Designing an antibody against a Blautia helix-turn-helix protein

A leucine near the end of a helix, touched by both antibody chains, marks our site on a helix-turn-helix domain-containing protein from Blautia. The site also takes in two loops and several acidic residues.

The target: MEYNKTELKKYNYLIGQKIKVIRDLKGFKQDYVSEKLGISSGHYSNIENGHKTCTLYILIKLCQILDTTPNEILSDCVPLDHDEKETFIIEMQRSLKADEKEFLVAFQMILNKYLEDKR

The starting antibody Fv: VH: QVQLVQSGAEVKKPGSSVKVSCKASGYTFTDYQISWVRQAPGQGLEYLGIINPEVGNPNYNEKFKGRVTITADKSTSTAYMELSSLRSEDTAVYYCARSNFGYRRRSTALDVWGQGTMVTVSS VL: DVVMTQSPLSLPVTLGQPASISCRSSQSLQKLFGKPLFYWFQQRPGQSPRRLIYEVSNRDSGVPDRFSGSGSGTDFTLKISRVEAEDVGVYYCMQVLRRRLTFGQGTKLEIK

In silico complex, binder last:
Amino acid sequence: MEYNKTELKKYNYLIGQKIKVIRDLKGFKQDYVSEKLGISSGHYSNIENGHKTCTLYILIKLCQILDTTPNEILSDCVPLDHDEKETFIIEMQRSLKADEKEFLVAFQMILNKYLEDKR
Amino acid sequence: QVQLVQSGAEVKKPGSSVKVSCKASGYTFTDYQISWVRQAPGQGLEYLGIINPEVGNPNYNEKFKGRVTITADKSTSTAYMELSSLRSEDTAVYYCARSNFGYRRRSTALDVWGQGTMVTVSS
Amino acid sequence: DVVMTQSPLSLPVTLGQPASISCRSSQSLQKLFGKPLFYWFQQRPGQSPRRLIYEVSNRDSGVPDRFSGSGSGTDFTLKISRVEAEDVGVYYCMQVLRRRLTFGQGTKLEIK
Repeated sequence: MEYNKTELKKYNYLIGQKIKVIRDLKGFKQDYVSEKLGISSGHYSNIENGHKTCTLYILIKLCQILDTTPNEILSDCVPLDHDEKETFIIEMQRSLKADEKEFLVAFQMILNKYLEDKR
Repeated sequence: QVQLVQSGAEVKKPGSSVKVSCKASGYTFTDYQISWVRQAPGQGLEYLGIINPEVGNPNYNEKFKGRVTITADKSTSTAYMELSSLRSEDTAVYYCARSNFGYRRRSTALDVWGQGTMVTVSS
Repeated sequence: DVVMTQSPLSLPVTLGQPASISCRSSQSLQKLFGKPLFYWFQQRPGQSPRRLIYEVSNRDSGVPDRFSGSGSGTDFTLKISRVEAEDVGVYYCMQVLRRRLTFGQGTKLEIK
């Protein structure tokens, strides 16, 4: 798969900053969240700073820990209306490796549940 | 039934400290933050600070920085606000209120308030 | 640093007539997290504040439908379609940014 490296760095930064804002609003410290995720504090700090990519698995777990939605975390990456957000999800599915399909199905089910709750 | 029950009224001298308690019941204490707000007689509402009881990590209004300390005790489901170096201007009713600003639980932000604690500072 | 400015500060109203309270923020509350964290509270004489409206326009359970909230950006409004005697009290707007709560000055609603 051919990535735009500049665009990847941009997304990592935007996602990380959103996670940081949501964590701060919940009043959680980084070490609390990293412990709940089962990753090192350094790894988590690098996700917030945009130095490491937030994987789909970590994104799902963060939504649970921070009591938030993928839409909020990804909102600066897909800052468009409902239909455009659904298009982004489809494009993200196509970008994932085949061995991640089980995660993608679970993620899609979680997103559909959140969209129904917002109705 | 969700309740926040505060400690009783206090009369204090200038320069002393006061510690107000806020005991929670009817919900999982560590799932919500506790905000502290005061109201001087005939005046509006003023934010003091907030704490997450699960982890601590208080945030304070800069106006009171150095004078306010907010804590929480998970074992008793009780939050505390301590204001030091009291002045006559600190005479007010002090409220606690539960807060959750997460996306899914925003409907419960500041939905339950304590009954208020009158603190009178006089010489 | 957000300043919430309410207008009017005193609101005498005839029973059965509509009332409208304005709240303006010193900076836009339009956020990427869906609806702004903007709230309306009622404080009856001698009582603790009671939440009326959460996230701009959502009525709390038990709040009569004569109360409605609206607004976006910097301008927000609480409306009462027909004022009743039980509506007497002080009304506060509030916003949340970075775990800081900022209240408006309050609007005292009185029956003429």

Numbering runs sequentially along each chain. H: and L: mark the binder's heavy and light chains, and unprefixed residues, such as that leucine, Leu25, are the target's. All structures and outcomes here come from computation, not measurement. Each design changes the best so far, the incumbent.

1. H:Asn52, in CDR-H2, hydrogen-bonds to the Lys26 backbone and rests against Gly27 and Phe28. Is H:N52G good or bad for binding? Result: very bad, by prediction. No reliable pose emerges. Glycine presumably leaves this target loop without a side chain to lean on.

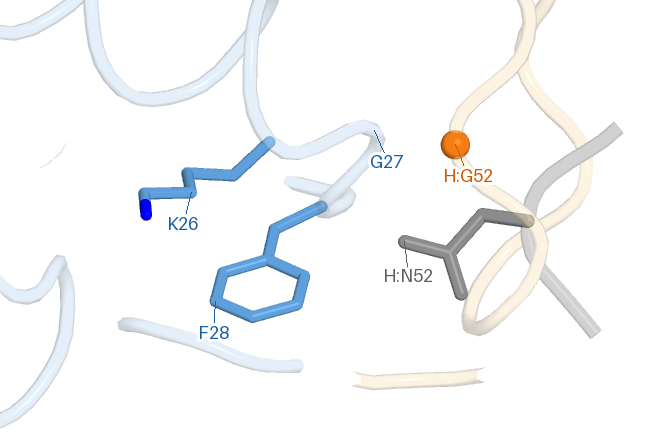
H:N52G beside Lys26, Gly27 and Phe28, with the old side chain gray, the new orange and the target blue. Only one of the repeated predictions is pictured each time, with dashes for its possible hydrogen bonds; the text follows the consensus of the predictions, so the two can differ.

2. In what direction, if any, does binding move when H:N52P replaces that same asparagine beside Lys26, Gly27 and Phe28? Result: sharply downward in the model. The binder cannot be placed with confidence. Proline's ring may distort CDR-H2 or fit poorly against the target loop.

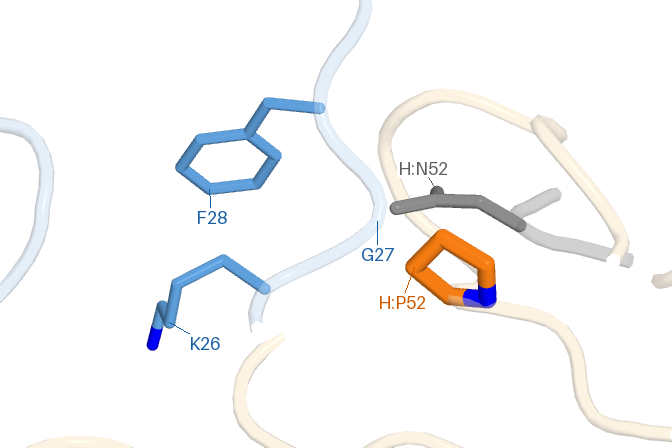
H:N52P with Lys26, Gly27 and Phe28.

3. L:Lys31, in CDR-L1, has no lasting target contact. Is the L:K31T variant a tighter or a looser binder? Result: predicted tighter, and it becomes the incumbent. Threonine makes no lasting contact either, and the salt bridge from H:Arg106 to Glu72 disappears, so the contacts leave the gain unexplained.

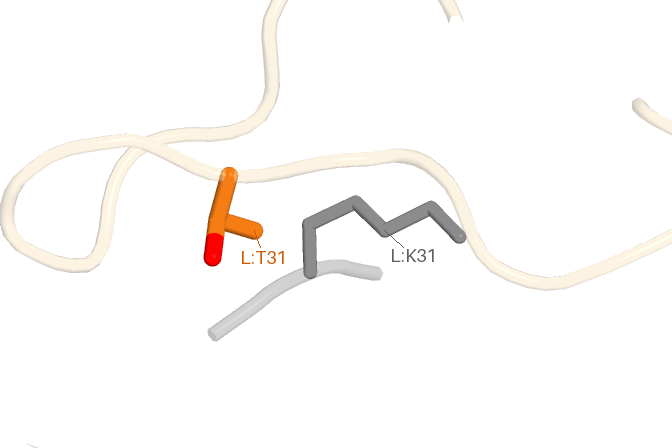
L:K31T, with no target residue close enough to draw.

4. H:Ser107, in CDR-H3, also lacks a steady partner on the target. Is H:S107G an upgrade? Result: yes, a predicted upgrade, and it is kept. Glycine gains no contact itself, but H:Arg104 forms a salt bridge with Asp67, H:Arg106 regains its bridge with Glu72, and H:Tyr103 settles against Glu72. A more flexible backbone may let these neighbours reach the acidic residues.

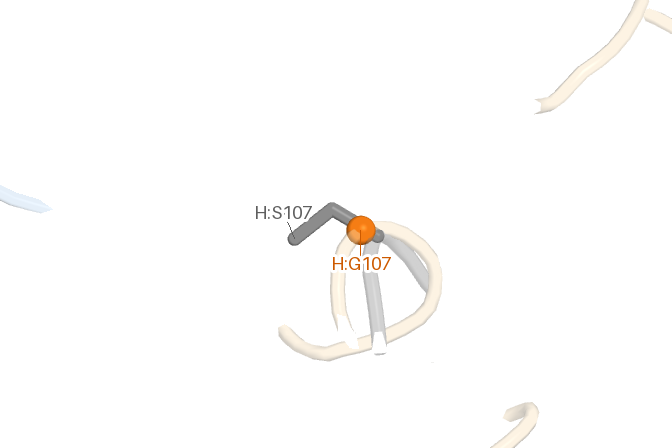
H:S107G, with the old binder overlaid on the new pose and no target residue nearby.

5. H:Gly102, in CDR-H3, only grazes Lys26 and Asp67. Does H:G102L bind more tightly than the incumbent? Result: no, predicted binding is weaker. Leucine meets Ile22 and Lys26, but H:Tyr103 loses its backbone-to-backbone hydrogen bond with Asp67, and H:Arg106 its bridge to Glu72. The added bulk probably displaces the loop.

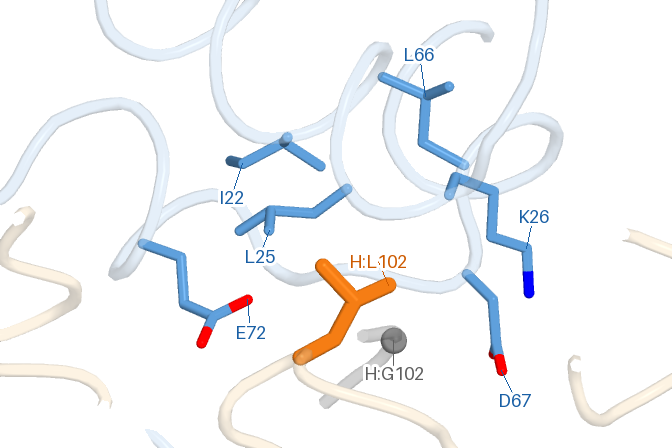
H:G102L among Ile22, Leu25, Lys26, Leu66, Asp67 and Glu72.

6. L:Arg100, in CDR-L3, holds no steady target contact. Good or bad for binding: L:R100V? Result: neither, by prediction, so the incumbent stays. Valine also lacks a partner, and although L:Leu32 now touches Leu25, that brings no evident benefit.

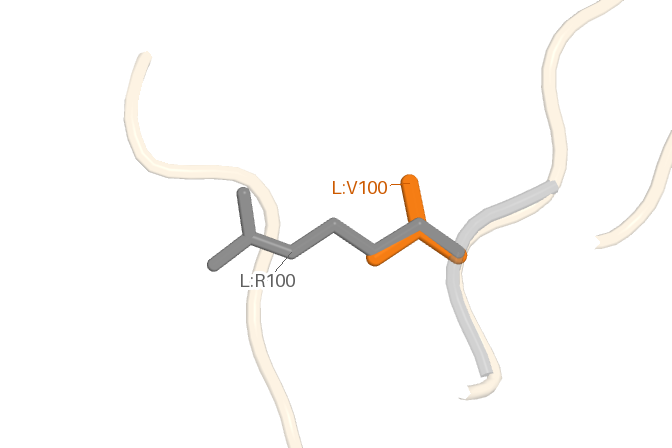
L:R100V, with the old binder overlaid on the new pose and no target residue nearby.

7. H:Val55, in CDR-H2, sits against the rings of Phe28 and Tyr32. Which way, if any, does H:V55I move binding? Result: downward in the model. Isoleucine keeps both contacts and adds Lys29, yet the bridge from H:Arg104 to Asp67 is lost. One extra carbon may be enough to unsettle an already snug fit.

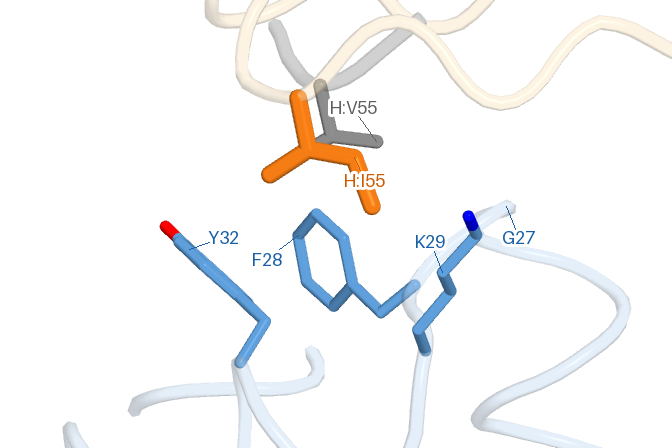
H:V55I with Gly27, Phe28, Lys29 and Tyr32.

8. H:Tyr103, in CDR-H3, pairs its backbone with that of Asp67 and lies against Thr69 and Glu72. Is H:Y103F tighter or looser than the incumbent? Result: predicted looser. Phenylalanine retains the backbone bond and Thr69 but loses Glu72, suggesting that the hydroxyl helps the ring suit this polar surface.

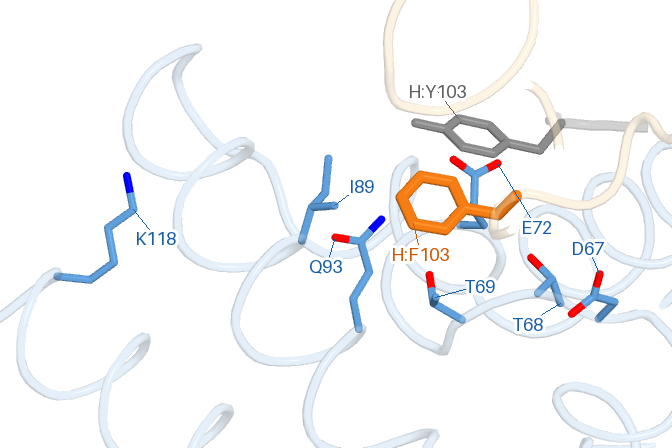
H:Y103F with target residues including Asp67, Thr68, Thr69 and Glu72.

9. Recall that H:Asn52 bonds to the Lys26 backbone and touches Gly27 and Phe28. Is H:N52Q an upgrade? Result: no, more of a predicted sidegrade, and it is not kept. The pose shifts, and glutamine holds Gly27 and Phe28 without the hydrogen bond, while H:Arg104 loses its bridge to Asp67. Set beside glycine and proline, this suggests that covering the loop matters more than that particular bond.

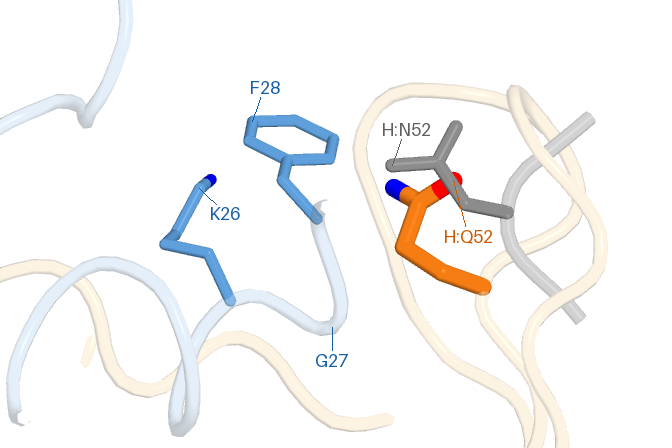
H:N52Q with Lys26, Gly27 and Phe28.

10. L:Arg99, in CDR-L3, lies across Asp24, Leu25 and Gly27. Does L:R99S bind more tightly? Result: no, predicted binding is far weaker. There is no trustworthy pose to inspect, but serine is probably too short to span this helix end, and it lacks a charge to complement Asp24.

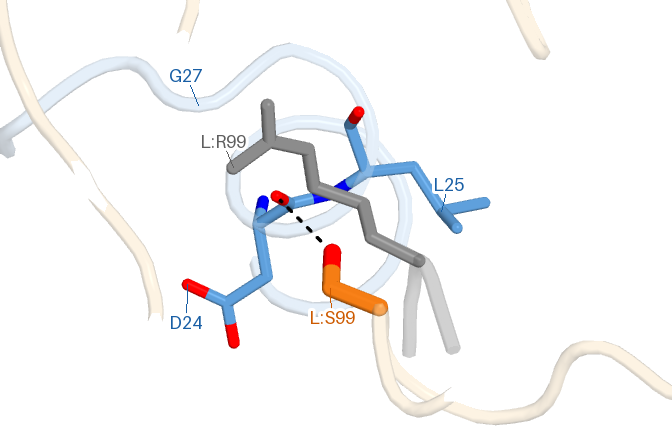
L:R99S with Asp24, Leu25 and Gly27.

11. Return to H:Gly102, which brushes Lys26 and Asp67. Is H:G102N good or bad for binding? Result: very bad, by prediction. Asparagine hydrogen-bonds to the Leu66 backbone, but the pose shifts, L:Phe33 trades Asn71 for Ile22, and H:Tyr103 loses its backbone bond to Asp67. Greasy and polar side chains both break that bond, so the likely problem is room or backbone shape.

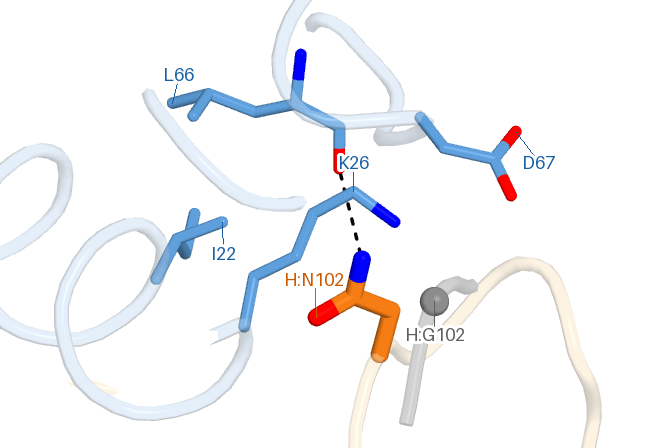
H:G102N with Ile22, Lys26, Leu66 and Asp67.

12. In the incumbent, H:Asn100 of CDR-H3 only skims Lys26 and Asp67. In what direction, if any, does H:N100K move binding? Result: steeply downward in the model. Lysine merely grazes Asp67. The H:Phe101 backbone gains a hydrogen bond to Lys26, but H:Tyr103 loses its bond to Asp67 and L:Phe33 leaves Asn71. The long, charged side chain may force the loop to rearrange.

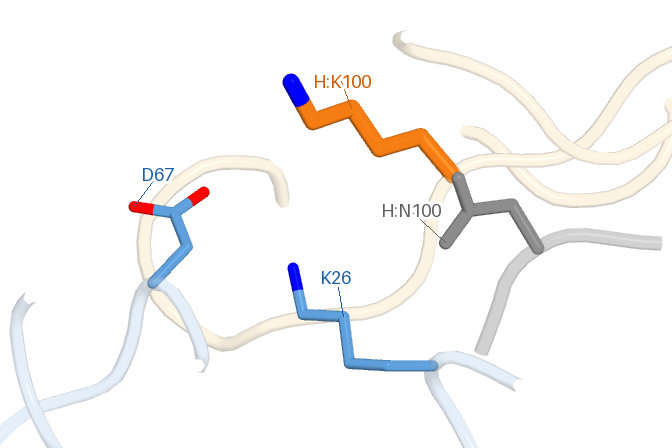
H:N100K with Lys26 and Asp67.

13. H:Arg105, in CDR-H3, now makes only glancing contact with Asp67. Is H:R105H a tighter or a looser binder? Result: predicted tighter, giving a new incumbent. Histidine hydrogen-bonds to Asp67, as does the H:Arg104 backbone, though H:Tyr103 leaves Glu72. The compact ring seems to place a hydrogen bond better than the long arginine does.

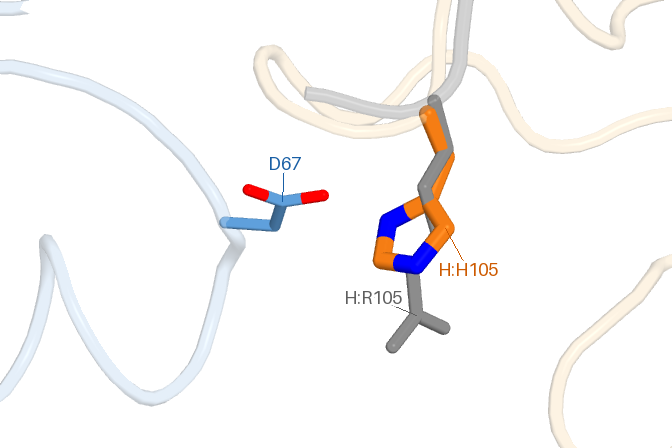
H:R105H with Asp67, the old binder overlaid on the new pose.

14. L:Arg99 still covers Asp24, Leu25 and Gly27. Is L:R99Y an upgrade? Result: no, a large predicted downgrade. No dependable pose is found. Size alone apparently cannot replace arginine, whose flexibility and charge tyrosine lacks.

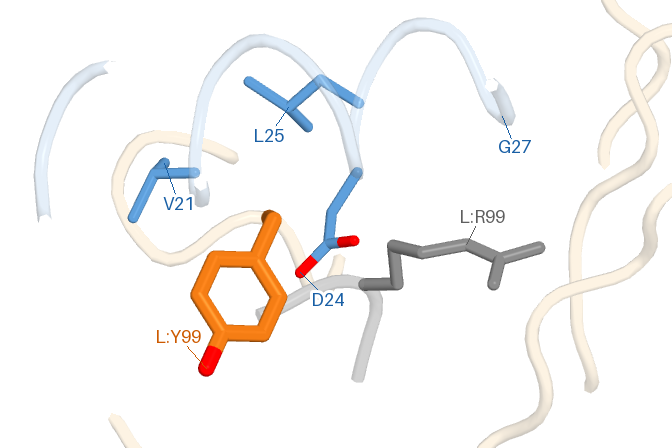
L:R99Y with Val21, Asp24, Leu25 and Gly27.

15. L:Arg100 remains without a steady contact. Does L:R100V, the change from design 6, tighten binding in the present incumbent? Result: yes, predicted binding is tighter, and the change is kept. Valine still has no lasting partner, but L:Phe33 gains contact with Thr68, so the effect is probably indirect. Only H:R105H separates the two backgrounds: the worth of one change can depend on another.

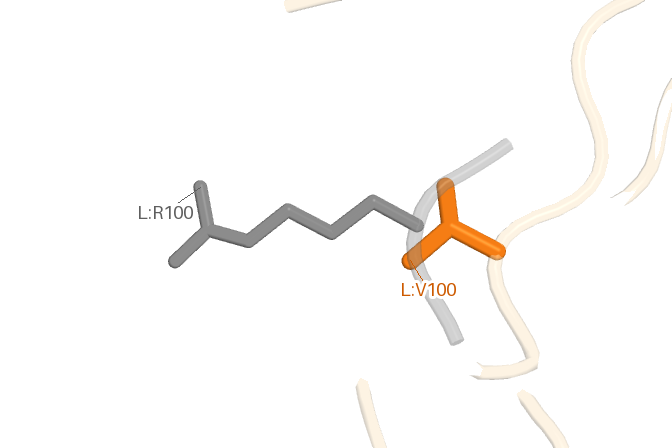
L:R100V, with no target residue close enough to draw.

16. H:Arg104, in CDR-H3, leans on Asp67 and bonds to it through its own backbone. Good or bad for binding: H:R104G? Result: bad, by prediction. Glycine hardly reaches Asp67, and a new hydrogen bond from H:Gln33 to the Lys26 backbone does not compensate. Arginine probably steadies the loop while offsetting the aspartate's charge.

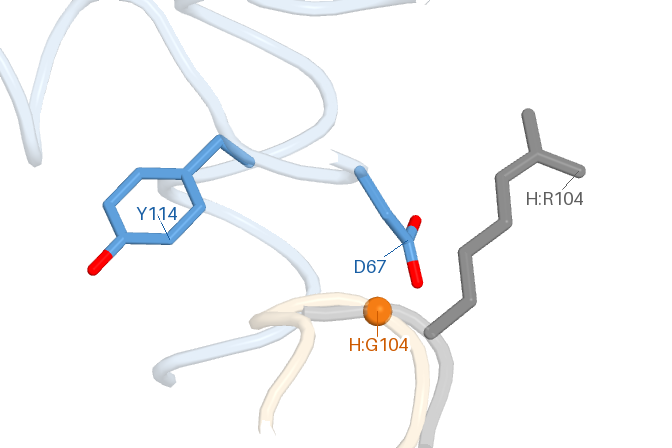
H:R104G with Asp67 and Tyr114.

17. Which way, if any, does binding move when L:R99L replaces the arginine over Asp24, Leu25 and Gly27? Result: far downward in the model. Leucine keeps Asp24 and Leu25 but misses Gly27. L:Gln30 picks up Val21 and Leu25, while H:Asn52 loses its packing against Gly27 and Phe28, and H:Glu54 against Tyr32. Taken with serine and tyrosine, this suggests that arginine's combination of reach and charge helps seat both chains.

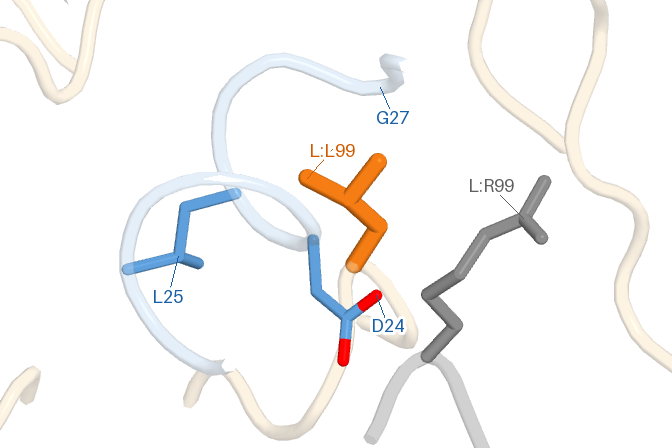
L:R99L with Asp24, Leu25 and Gly27.

The best overall is design 15, carrying L:K31T/H:S107G/H:R105H/L:R100V. It is predicted to bind far better than the start, with a confidently modelled interface.

Its sequence: VH: QVQLVQSGAEVKKPGSSVKVSCKASGYTFTDYQISWVRQAPGQGLEYLGIINPEVGNPNYNEKFKGRVTITADKSTSTAYMELSSLRSEDTAVYYCARSNFGYRHRGTALDVWGQGTMVTVSS VL: DVVMTQSPLSLPVTLGQPASISCRSSQSLQTLFGKPLFYWFQQRPGQSPRRLIYEVSNRDSGVPDRFSGSGSGTDFTLKISRVEAEDVGVYYCMQVLRRVLTFGQGTKLEIK

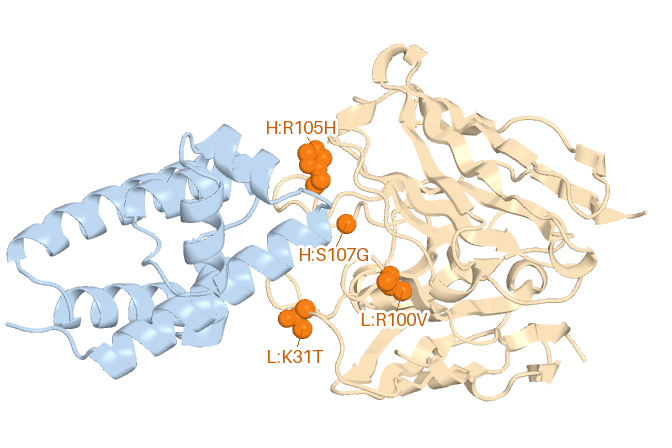
The final complex, with the target pale blue, the binder pale orange and the changed side chains as orange spheres.

So what does this target want? Around Leu25, the predictions favor arginine at L:99, alongside the hydrophobic H:Phe101, L:Leu32 and L:Leu37, which are untested here. The stretch from Lys26 to Tyr32 suits an amide at H:52 and valine at H:55. H:Gln33, H:Glu54 and H:Asn57, also untested, hydrogen-bond along this side of the site.

Around Asp67, the predictions favor tyrosine at H:103 with its backbone bond intact, arginine at H:104 and histidine at H:105, supported by glycines at H:102 and H:107. Away from direct contact, they favor threonine at L:31 and, once H:His105 is present, valine at L:100. They argue against replacing L:Arg99, putting glycine or proline at H:52, trimming H:Tyr103 or H:Arg104, and enlarging H:55, H:100 or H:102, where each larger side chain tried costs contacts elsewhere.